The target is a HicB-like antitoxin of toxin-antitoxin system domain-containing protein from unclassified Acidobacteriota.

Target sequence: MGGARTMDYPVLLTPDDNNTIRVSFPDFPEAHTFGDTTDEALVRAKDALATVIDAYIKDRRPVPRPSTRTADHLVRLPALTCSKIQLYETMRVRKVRKSDLAKLLNWHLPQVDRLIDVHHDSRLDQIEAAFSAMGKRLIFSVEDFEADSIKRALQASTRAAKATPRSRRTVRGRKAGAASTR

Starting minibinder sequence: EKERRRRLTRRDLEKFRKLLKKYILMFLRAPKDPEDNGQSSVELFILLKEEMRLFFKKIKRKERKKERE

Here is the predicted structure of the unmutated complex.
Amino acid sequence: MGGARTMDYPVLLTPDDNNTIRVSFPDFPEAHTFGDTTDEALVRAKDALATVIDAYIKDRRPVPRPSTRTADHLVRLPALTCSKIQLYETMRVRKVRKSDLAKLLNWHLPQVDRLIDVHHDSRLDQIEAAFSAMGKRLIFSVEDFEADSIKRALQASTRAAKATPRSRRTVRGRKAGAASTR
Amino acid sequence: EKERRRRLTRRDLEKFRKLLKKYILMFLRAPKDPEDNGQSSVELFILLKEEMRLFFKKIKRKERKKERE
Repeated sequence: MGGARTMDYPVLLTPDDNNTIRVSFPDFPEAHTFGDTTDEALVRAKDALATVIDAYIKDRRPVPRPSTRTADHLVRLPALTCSKIQLYETMRVRKVRKSDLAKLLNWHLPQVDRLIDVHHDSRLDQIEAAFSAMGKRLIFSVEDFEADSIKRALQASTRAAKATPRSRRTVRGRKAGAASTR
Repeated sequence: EKERRRRLTRRDLEKFRKLLKKYILMFLRAPKDPEDNGQSSVELFILLKEEMRLFFKKIKRKERKKERE
């Protein structure tokens, strides 16, 4: 269950000649890119990952789930991208063709093509409609995440205490007092 | 500034994605021998690396030219 919500693919950064860093993906042997620094390599890795997933979908291949092995670096897919991958995989497993889904939704085929195009900025309500047509319902959750740049930006703001991302109390999960003592 | 720091405009990013996709498709659609000969994969990797190197070198030259102008 949790794996479908988080699509964090391991990425390997290895030294290469000419003082470059080679990027490779254990789950996608076909995807490679390079960078001059770790940060640059990781930025390019995001594009390479999205690109190889697009190619797998276009080639009607199963999209590998992220390996659970430990890696020095992970590349996280955006939530919209994850939902598109899940939509495609649901169609593939249930043998629902694009034309079948288009007919169920009373849409034209290009509208379905765009829903599984990871580079297209699709509307969430259309993604939900497509899942509903196949008897599925999207479930979302939001978790704390150590996004140092975001946390630092919020803490550097003159309004950090008033804009603390932690809401008031919850029954479980978060306590209003605990996170406010930073 | 974030786009400039990564040195890719939207147009250049789309070109980069096309470059990556070209080689990914070559890897995906190469003849699948039961035993990987390894040599064709190595050749594709070398070509990808060189094309990427030239692509980013061209982008660097364009940015230097704009700074002079």

All structures and binding outcomes here are computed predictions, and none has been measured.

Is the binder mutant Lys21Glu/Lys32Ile better, worse or the same as the starting design for binding the target?

Prediction: Much worse. Both replacements lie in the binder's first helix. Lys21 rests against target Thr51 and forms a salt bridge with Asp54, while Lys32 sits near the like-charged target Arg61. The mutant cannot be placed reliably on the target. Glutamate would turn the attraction to Asp54 into repulsion, a plausible cause, though Lys32Ile may contribute. The starting design remains the incumbent.

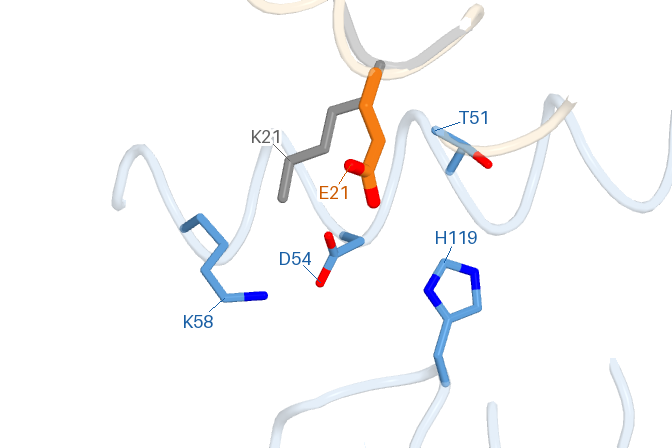
Lys21Glu laid onto the earlier pose near target Thr51, Asp54 and Lys58, with the old side chain gray, the new one orange and target residues blue. These views use one predicted model apiece and draw its polar contacts as dashes; the text follows the consensus of the predictions, so the two can differ.

How does Leu13Ala/Arg17Tyr/Lys32Met affect the binder's affinity for the target?

Prediction: Affinity decreases sharply. In the first helix, binder Arg17 pairs with target Asp47 and lies against His119, whereas Leu13 only grazes Asp47. No dependable complex emerges for the mutant. Tyrosine cannot supply arginine's charge, which may matter, but the effects of the three replacements cannot be separated. None is kept.

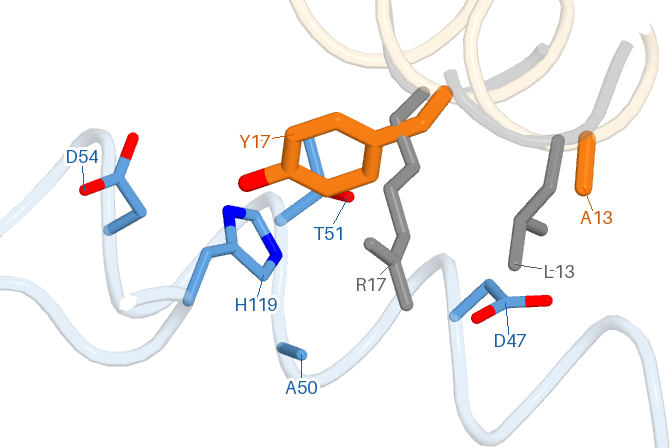
Arg17Tyr and Leu13Ala laid onto the earlier pose, with target Asp47, Thr51 and His119.

Would Leu28Phe/Phe45Tyr bind the target more weakly or more strongly than the incumbent?

Prediction: Stronger, most likely. In the first helix, binder Leu28 nestles among target Glu30, Ala55, Tyr56 and Arg61. Phenylalanine keeps these neighbours and also reaches Asp59, although the backbone hydrogen bond to Arg61 goes. In the second helix, binder Tyr45 retains phenylalanine's contacts with target Arg22 and His32 and adds a hydrogen bond to Asp16.

A larger ring at one site and an added hydroxyl at the other could each explain the gain. It comes even though binder Arg17 and Arg29 lose their salt bridges to target Asp47 and Asp59. This mutant becomes the incumbent.

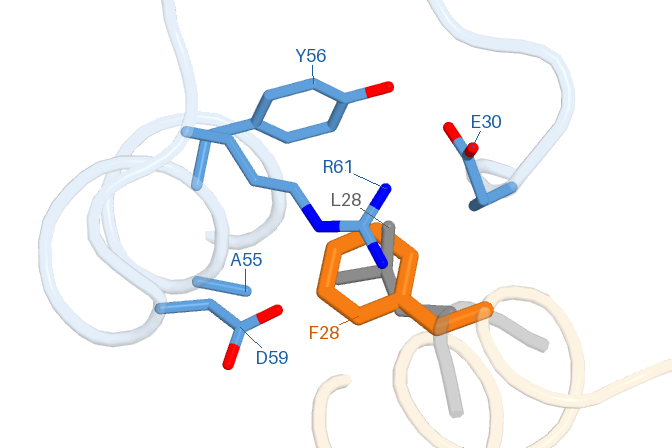
Leu28Phe among target Glu30, Ala55, Tyr56, Asp59 and Arg61.

Compared with the incumbent, is Ile46Arg a better, worse or equivalent binder?

Prediction: Better. Ile46, in the binder's second helix, has no lasting contact with the target. Arginine there forms salt bridges with Asp16 and Asp17 on a target strand, and binder Phe16 also comes to rest against target Asp47. This replacement is made alone, so the gain belongs to it, probably because a long, positive side chain can reach an acidic patch that isoleucine leaves unused. Arg46 is carried forward.

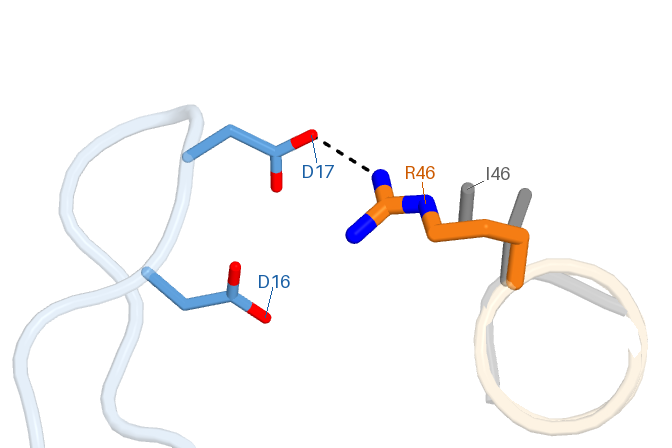
Ile46Arg beside target Asp16 and Asp17.

What is the effect of Lys21Asn/Arg29His/Tyr45Glu on affinity?

Prediction: Affinity decreases greatly. The model finds no convincing bound arrangement. Asparagine lacks the charge that pairs binder Lys21 with target Asp54. Glutamate at binder position 45 removes the ring lying against target Arg22 and His32 and would bring a negative charge toward Asp16. Either could be costly. Binder Arg29 has no persistent partner in the incumbent, making it a less obvious suspect. The mutant is set aside.

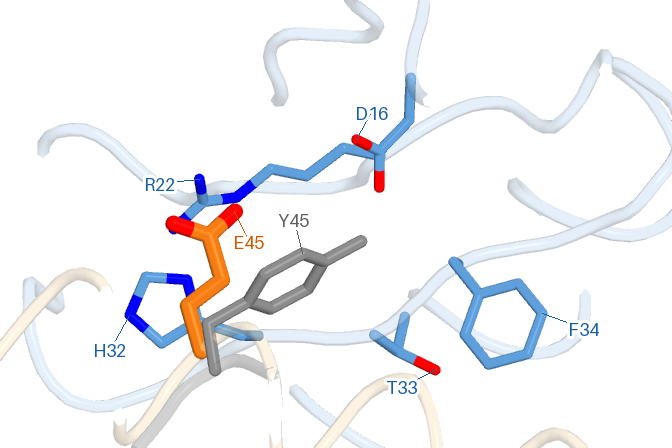
Tyr45Glu laid onto the earlier pose, with target Asp16, Arg22 and His32.

Would Arg6Lys/Arg17Ala bind more weakly than the incumbent, or more strongly?

Prediction: Much weaker, most likely. Binder Arg6, in a loop, merely brushes target Glu40, and lysine preserves its charge. Binder Arg17 lies against target His119 and hydrogen-bonds to it, a role alanine is too short and nonpolar to fill. The mutant's placement is uncertain, so its contacts cannot be read, but losing Arg17 seems the likelier cause. The incumbent stands.

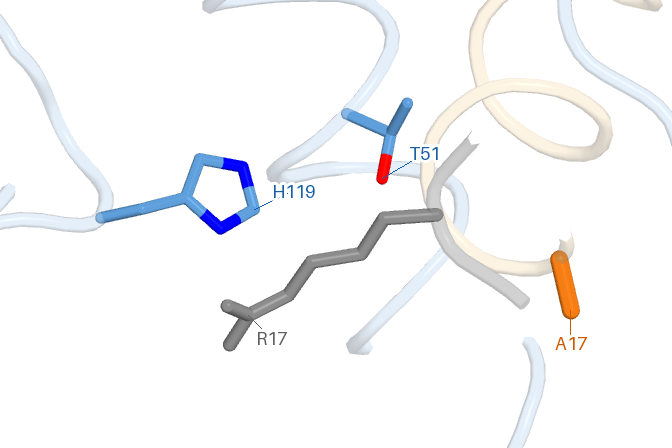
Arg17Ala laid onto the earlier pose, with target Thr51 and His119.

Is Glu3Ile/Leu20Asn/Arg53Ser better, worse or the same for binding?

Prediction: Worse. Leu20, in the binder's first helix, covers Asp47, Ala48 and Thr51 on a target helix, while asparagine keeps only Thr51. In the second helix, binder Arg53 leans on target Phe34, which the short serine hardly reaches, and neighbouring Met52 loses contact with target Thr33. Binder position 3, in a loop, has no regular partner before or after. Thinner packing along both helices may explain the decline, and the replacements are dropped.

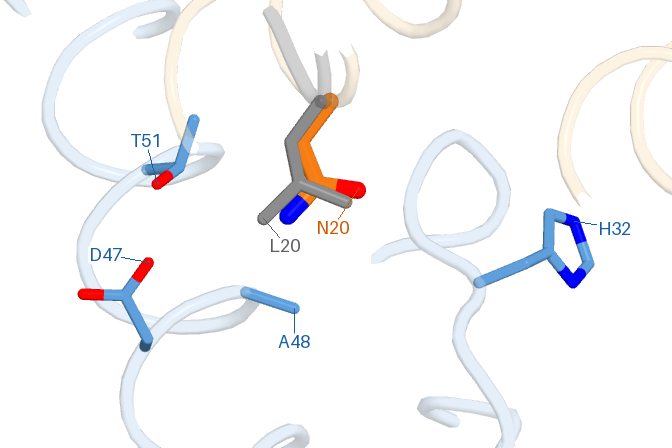
Leu20Asn near target Asp47, Ala48 and Thr51.

How does affinity respond to Leu13Met/Leu20Ala/Arg46Ile?

Prediction: Affinity decreases. Binder Met13 skims target Asp47 much as leucine does. Ala20 gives up leucine's packing, leaving a faint touch on target Thr51, and Ile46 forfeits the salt bridges to target Asp16 and Asp17. At target Asp47, binder Arg17 regains its salt bridge while Phe16 loses contact. Since Ile46Arg helps on its own, reversing it probably accounts for at least part of the loss. The incumbent is retained.

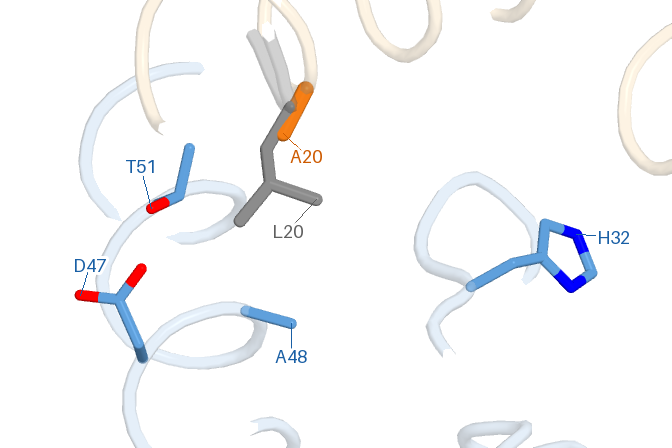
Leu20Ala near target Asp47, Ala48 and Thr51.

Would Tyr23Met make binding weaker or stronger?

Prediction: Much weaker, most likely. Tyr23, in the binder's first helix, makes no sustained contact with the target. Methionine does, settling against target Ala31 and His32, but binder Phe27 and Leu48 both lose His32, and Tyr45 no longer presses against target Asp16. Gains elsewhere, including a hydrogen bond from binder Ser41 to the backbone of target Pro29, do not compensate.

Tyrosine may support the arrangement of the binder's helices, or methionine may intrude where other side chains belong. A residue can evidently matter to the prediction without being a contact itself. Tyr23 stays.

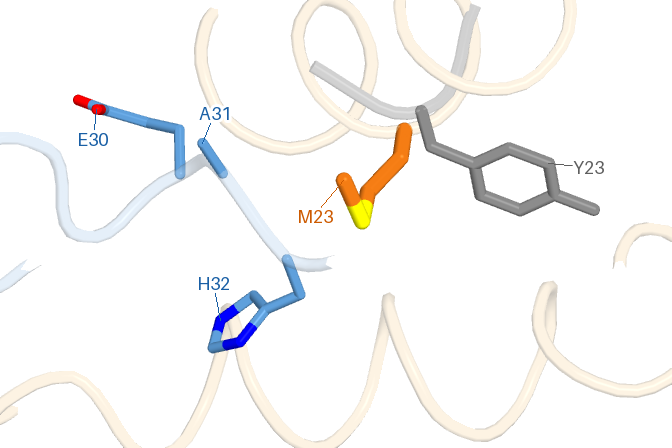
Tyr23Met near target Glu30, Ala31 and His32.

For binding the target, is Phe16Leu/Arg17Leu better than the incumbent, worse, or the same?

Prediction: Much worse. These neighbours in the binder's first helix meet target Asp47 and His119, respectively. With leucine at both, no trustworthy binding geometry is found. Position 16 loses its broad ring, and position 17 its charge and hydrogen bonding. The result fits a need for Arg17, although Phe16Leu could share the blame. Neither is adopted.

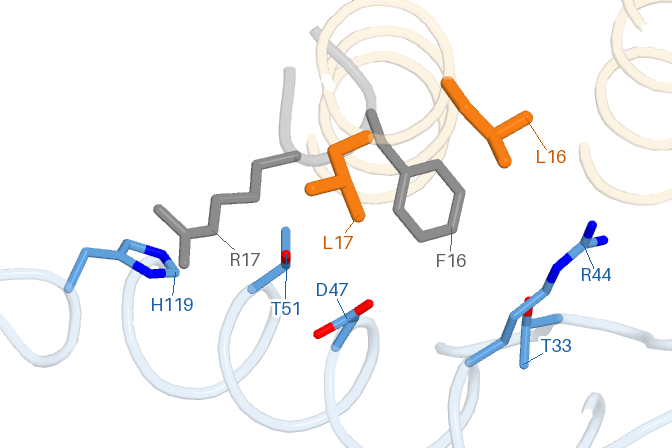
Arg17Leu and Phe16Leu laid onto the earlier pose, with target Arg44, Asp47 and His119.

What does Lys21Gly/Phe56Met do to affinity?

Prediction: Affinity decreases markedly. Glycine at binder position 21 removes the salt bridge to target Asp54 and may also loosen the first helix. In the second helix, methionine fails to hold the contact that Phe56 makes with target Arg44. The binder shifts on the target, and its Phe16, Phe27 and Met52 lose target Asp47, His32 and Thr33, respectively. Weakening an anchor on each helix plausibly lets it slip. The incumbent is unchanged.

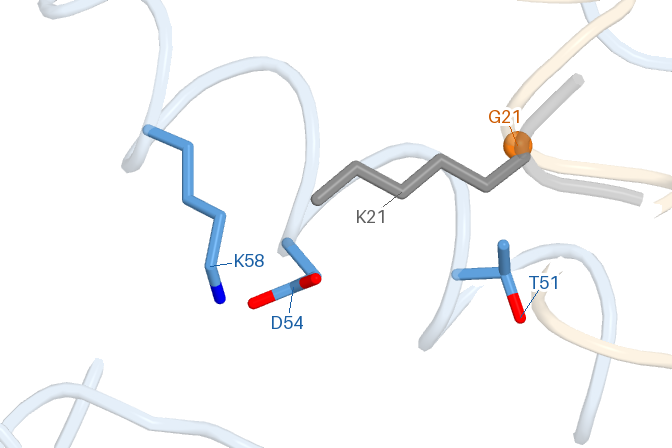
Lys21Gly near target Thr51, Asp54 and Lys58.

Would Arg17Lys/Arg46Ile/Arg53Lys bind more weakly or more strongly than the incumbent?

Prediction: Much weaker, most likely. In the incumbent, these binder arginines engage target His119, the Asp16 and Asp17 pair, and Phe34, respectively. The mutant has no well-defined position on the target. Isoleucine at 46 is compatible with a bound complex in earlier designs, so suspicion also falls on the lysines, which keep the charge but lack arginine's flat, hydrogen-bonding guanidinium group. All three arginines are kept.

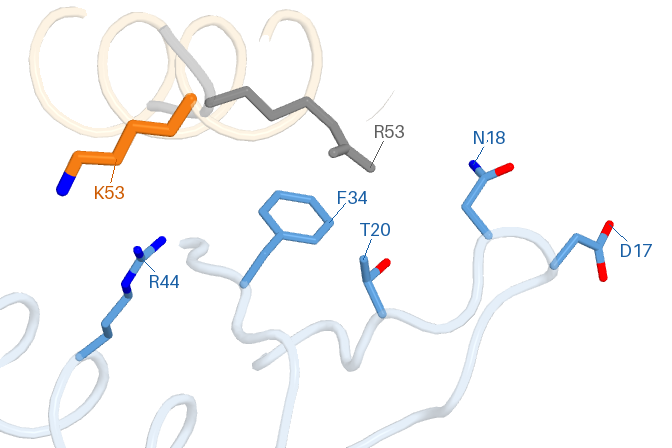
Arg53Lys laid onto the earlier pose, with target Asp17, Thr20 and Phe34.

Is Glu3Tyr/Leu20Ala better, worse or the same as the incumbent?

Prediction: About the same. Binder position 3 still has no regular partner. Ala20 again loses the packing against target Asp47 and Ala48 and scarcely reaches Thr51, while binder Arg17 again gains a salt bridge to Asp47 as Phe16 loses that contact. The salt bridge may offset the lost packing. Leu20 thus looks less essential than its contacts suggest, pointing to Arg46Ile as the main cost in the earlier Leu20Ala mutant. With no clear gain, the incumbent stays.

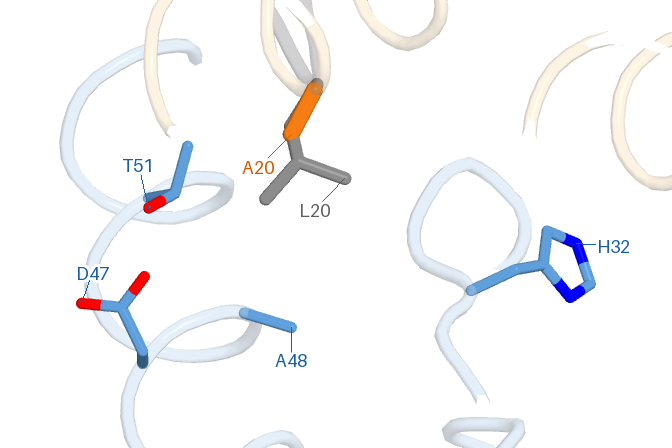
Leu20Ala with target His32, Asp47, Ala48 and Thr51.

How does Pro31Arg/Lys32Arg/Val42Glu affect affinity?

Prediction: Affinity increases. Neither binder Pro31 nor Val42 holds a contact with the target. Arg31, late in the first helix, lies along the target loop at Pro29 and Glu30 and forms a salt bridge with Glu30. Glu42, in the second helix, pairs with target Arg22. Binder Arg32 remains near the like-charged target Arg61, and Arg46 now sits close to target Arg22.

The new complementary charges probably outweigh these repulsions, and removing proline may steady the helix, though no single replacement can be credited. This mutant becomes the incumbent.

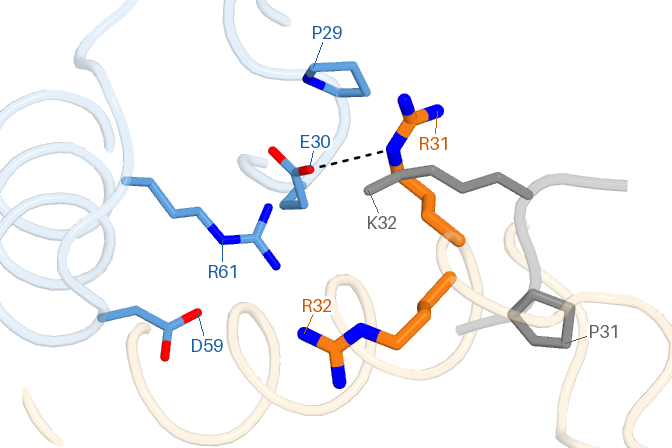
Pro31Arg and Lys32Arg near target Pro29, Glu30 and Arg61, with the old binder laid onto the new pose.

Would Lys21Arg bind more weakly than the incumbent, or more strongly?

Prediction: Probably neither; the two are roughly equal. Arginine preserves the salt bridge from the binder's first helix to target Asp54, while coming near the positive target Lys58. Alongside the glutamate, asparagine and glycine mutants, this suggests that positive charge matters more here than which residue supplies it. Lys21 is retained.

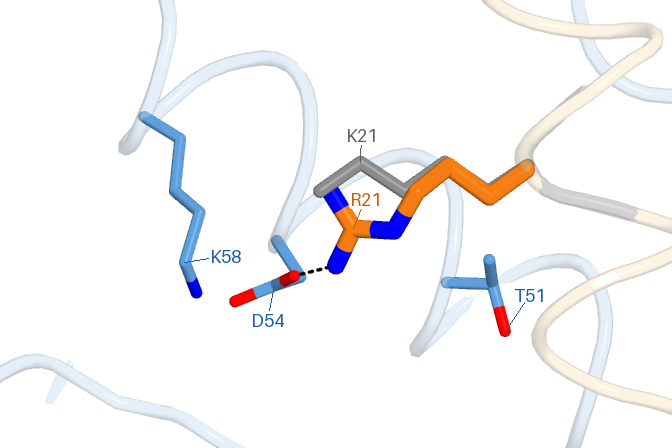
Lys21Arg near target Thr51, Asp54 and Lys58.

Is Arg5Lys better, worse or the same for binding the target?

Prediction: About the same. Position 5 lies in a loop near the binder's amino terminus, and neither side chain engages the target consistently. Little change is expected from such a conservative replacement, and it is not carried forward.

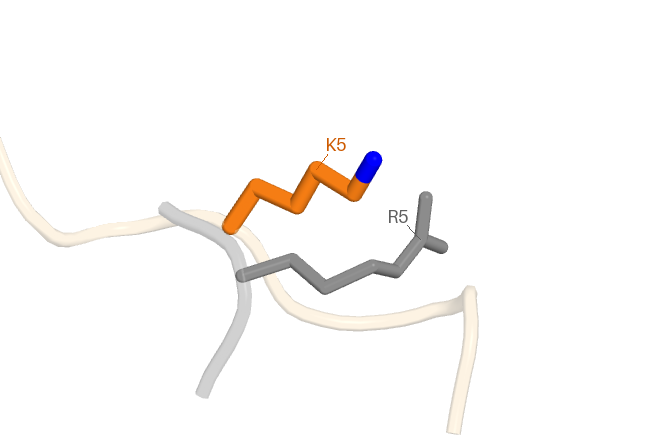
Arg5Lys, with no target residue close enough to be drawn.

The best design overall carries Leu28Phe/Pro31Arg/Lys32Arg/Val42Glu/Phe45Tyr/Ile46Arg. It is predicted to bind far better than the starting design, with a confidently modelled interface.

Final minibinder sequence: EKERRRRLTRRDLEKFRKLLKKYILMFFRARRDPEDNGQSSEELYRLLKEEMRLFFKKIKRKERKKERE

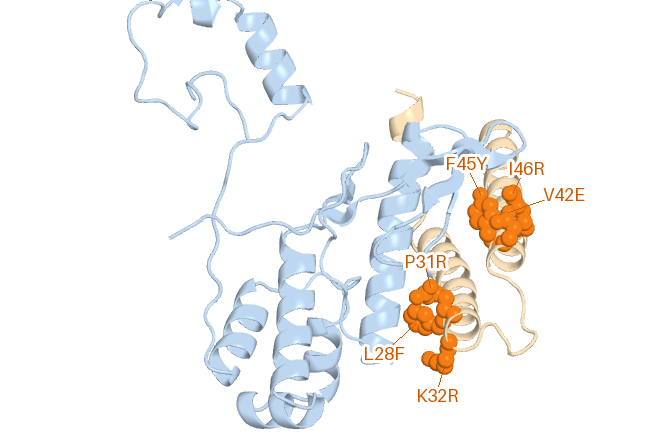
The final complex, with the target pale blue, the binder pale orange and side chains that differ from the start shown as orange spheres.

The predictions favor a binder with a largely hydrophobic contact surface bordered by matching charges. On its first helix, Phe16, Leu20, Ile24 and Phe28 follow the target helix from Arg44 to Tyr56, with some tolerance for alanine at 20. Binder Phe27, Tyr45 and Leu48 gather around target His32, while Met52, Arg53 and Phe56 cover the region of target Thr33, Phe34 and Arg44.

Among polar contacts, the predictions favor lysine or arginine at binder position 21 for target Asp54, and Arg46, Lys49 and the Tyr45 hydroxyl for the acidic patch at target Asp16 and Asp17. Binder Arg31 and Glu42 suit target Glu30 and Arg22. Binder Arg17, beside target His119, appears worth preserving, although it is never replaced alone.

The predictions argue against removing the positive charge at binder positions 21 or 46, placing an acid at 45, or exchanging Tyr23 for methionine, whose new contacts come at the expense of established ones around target His32.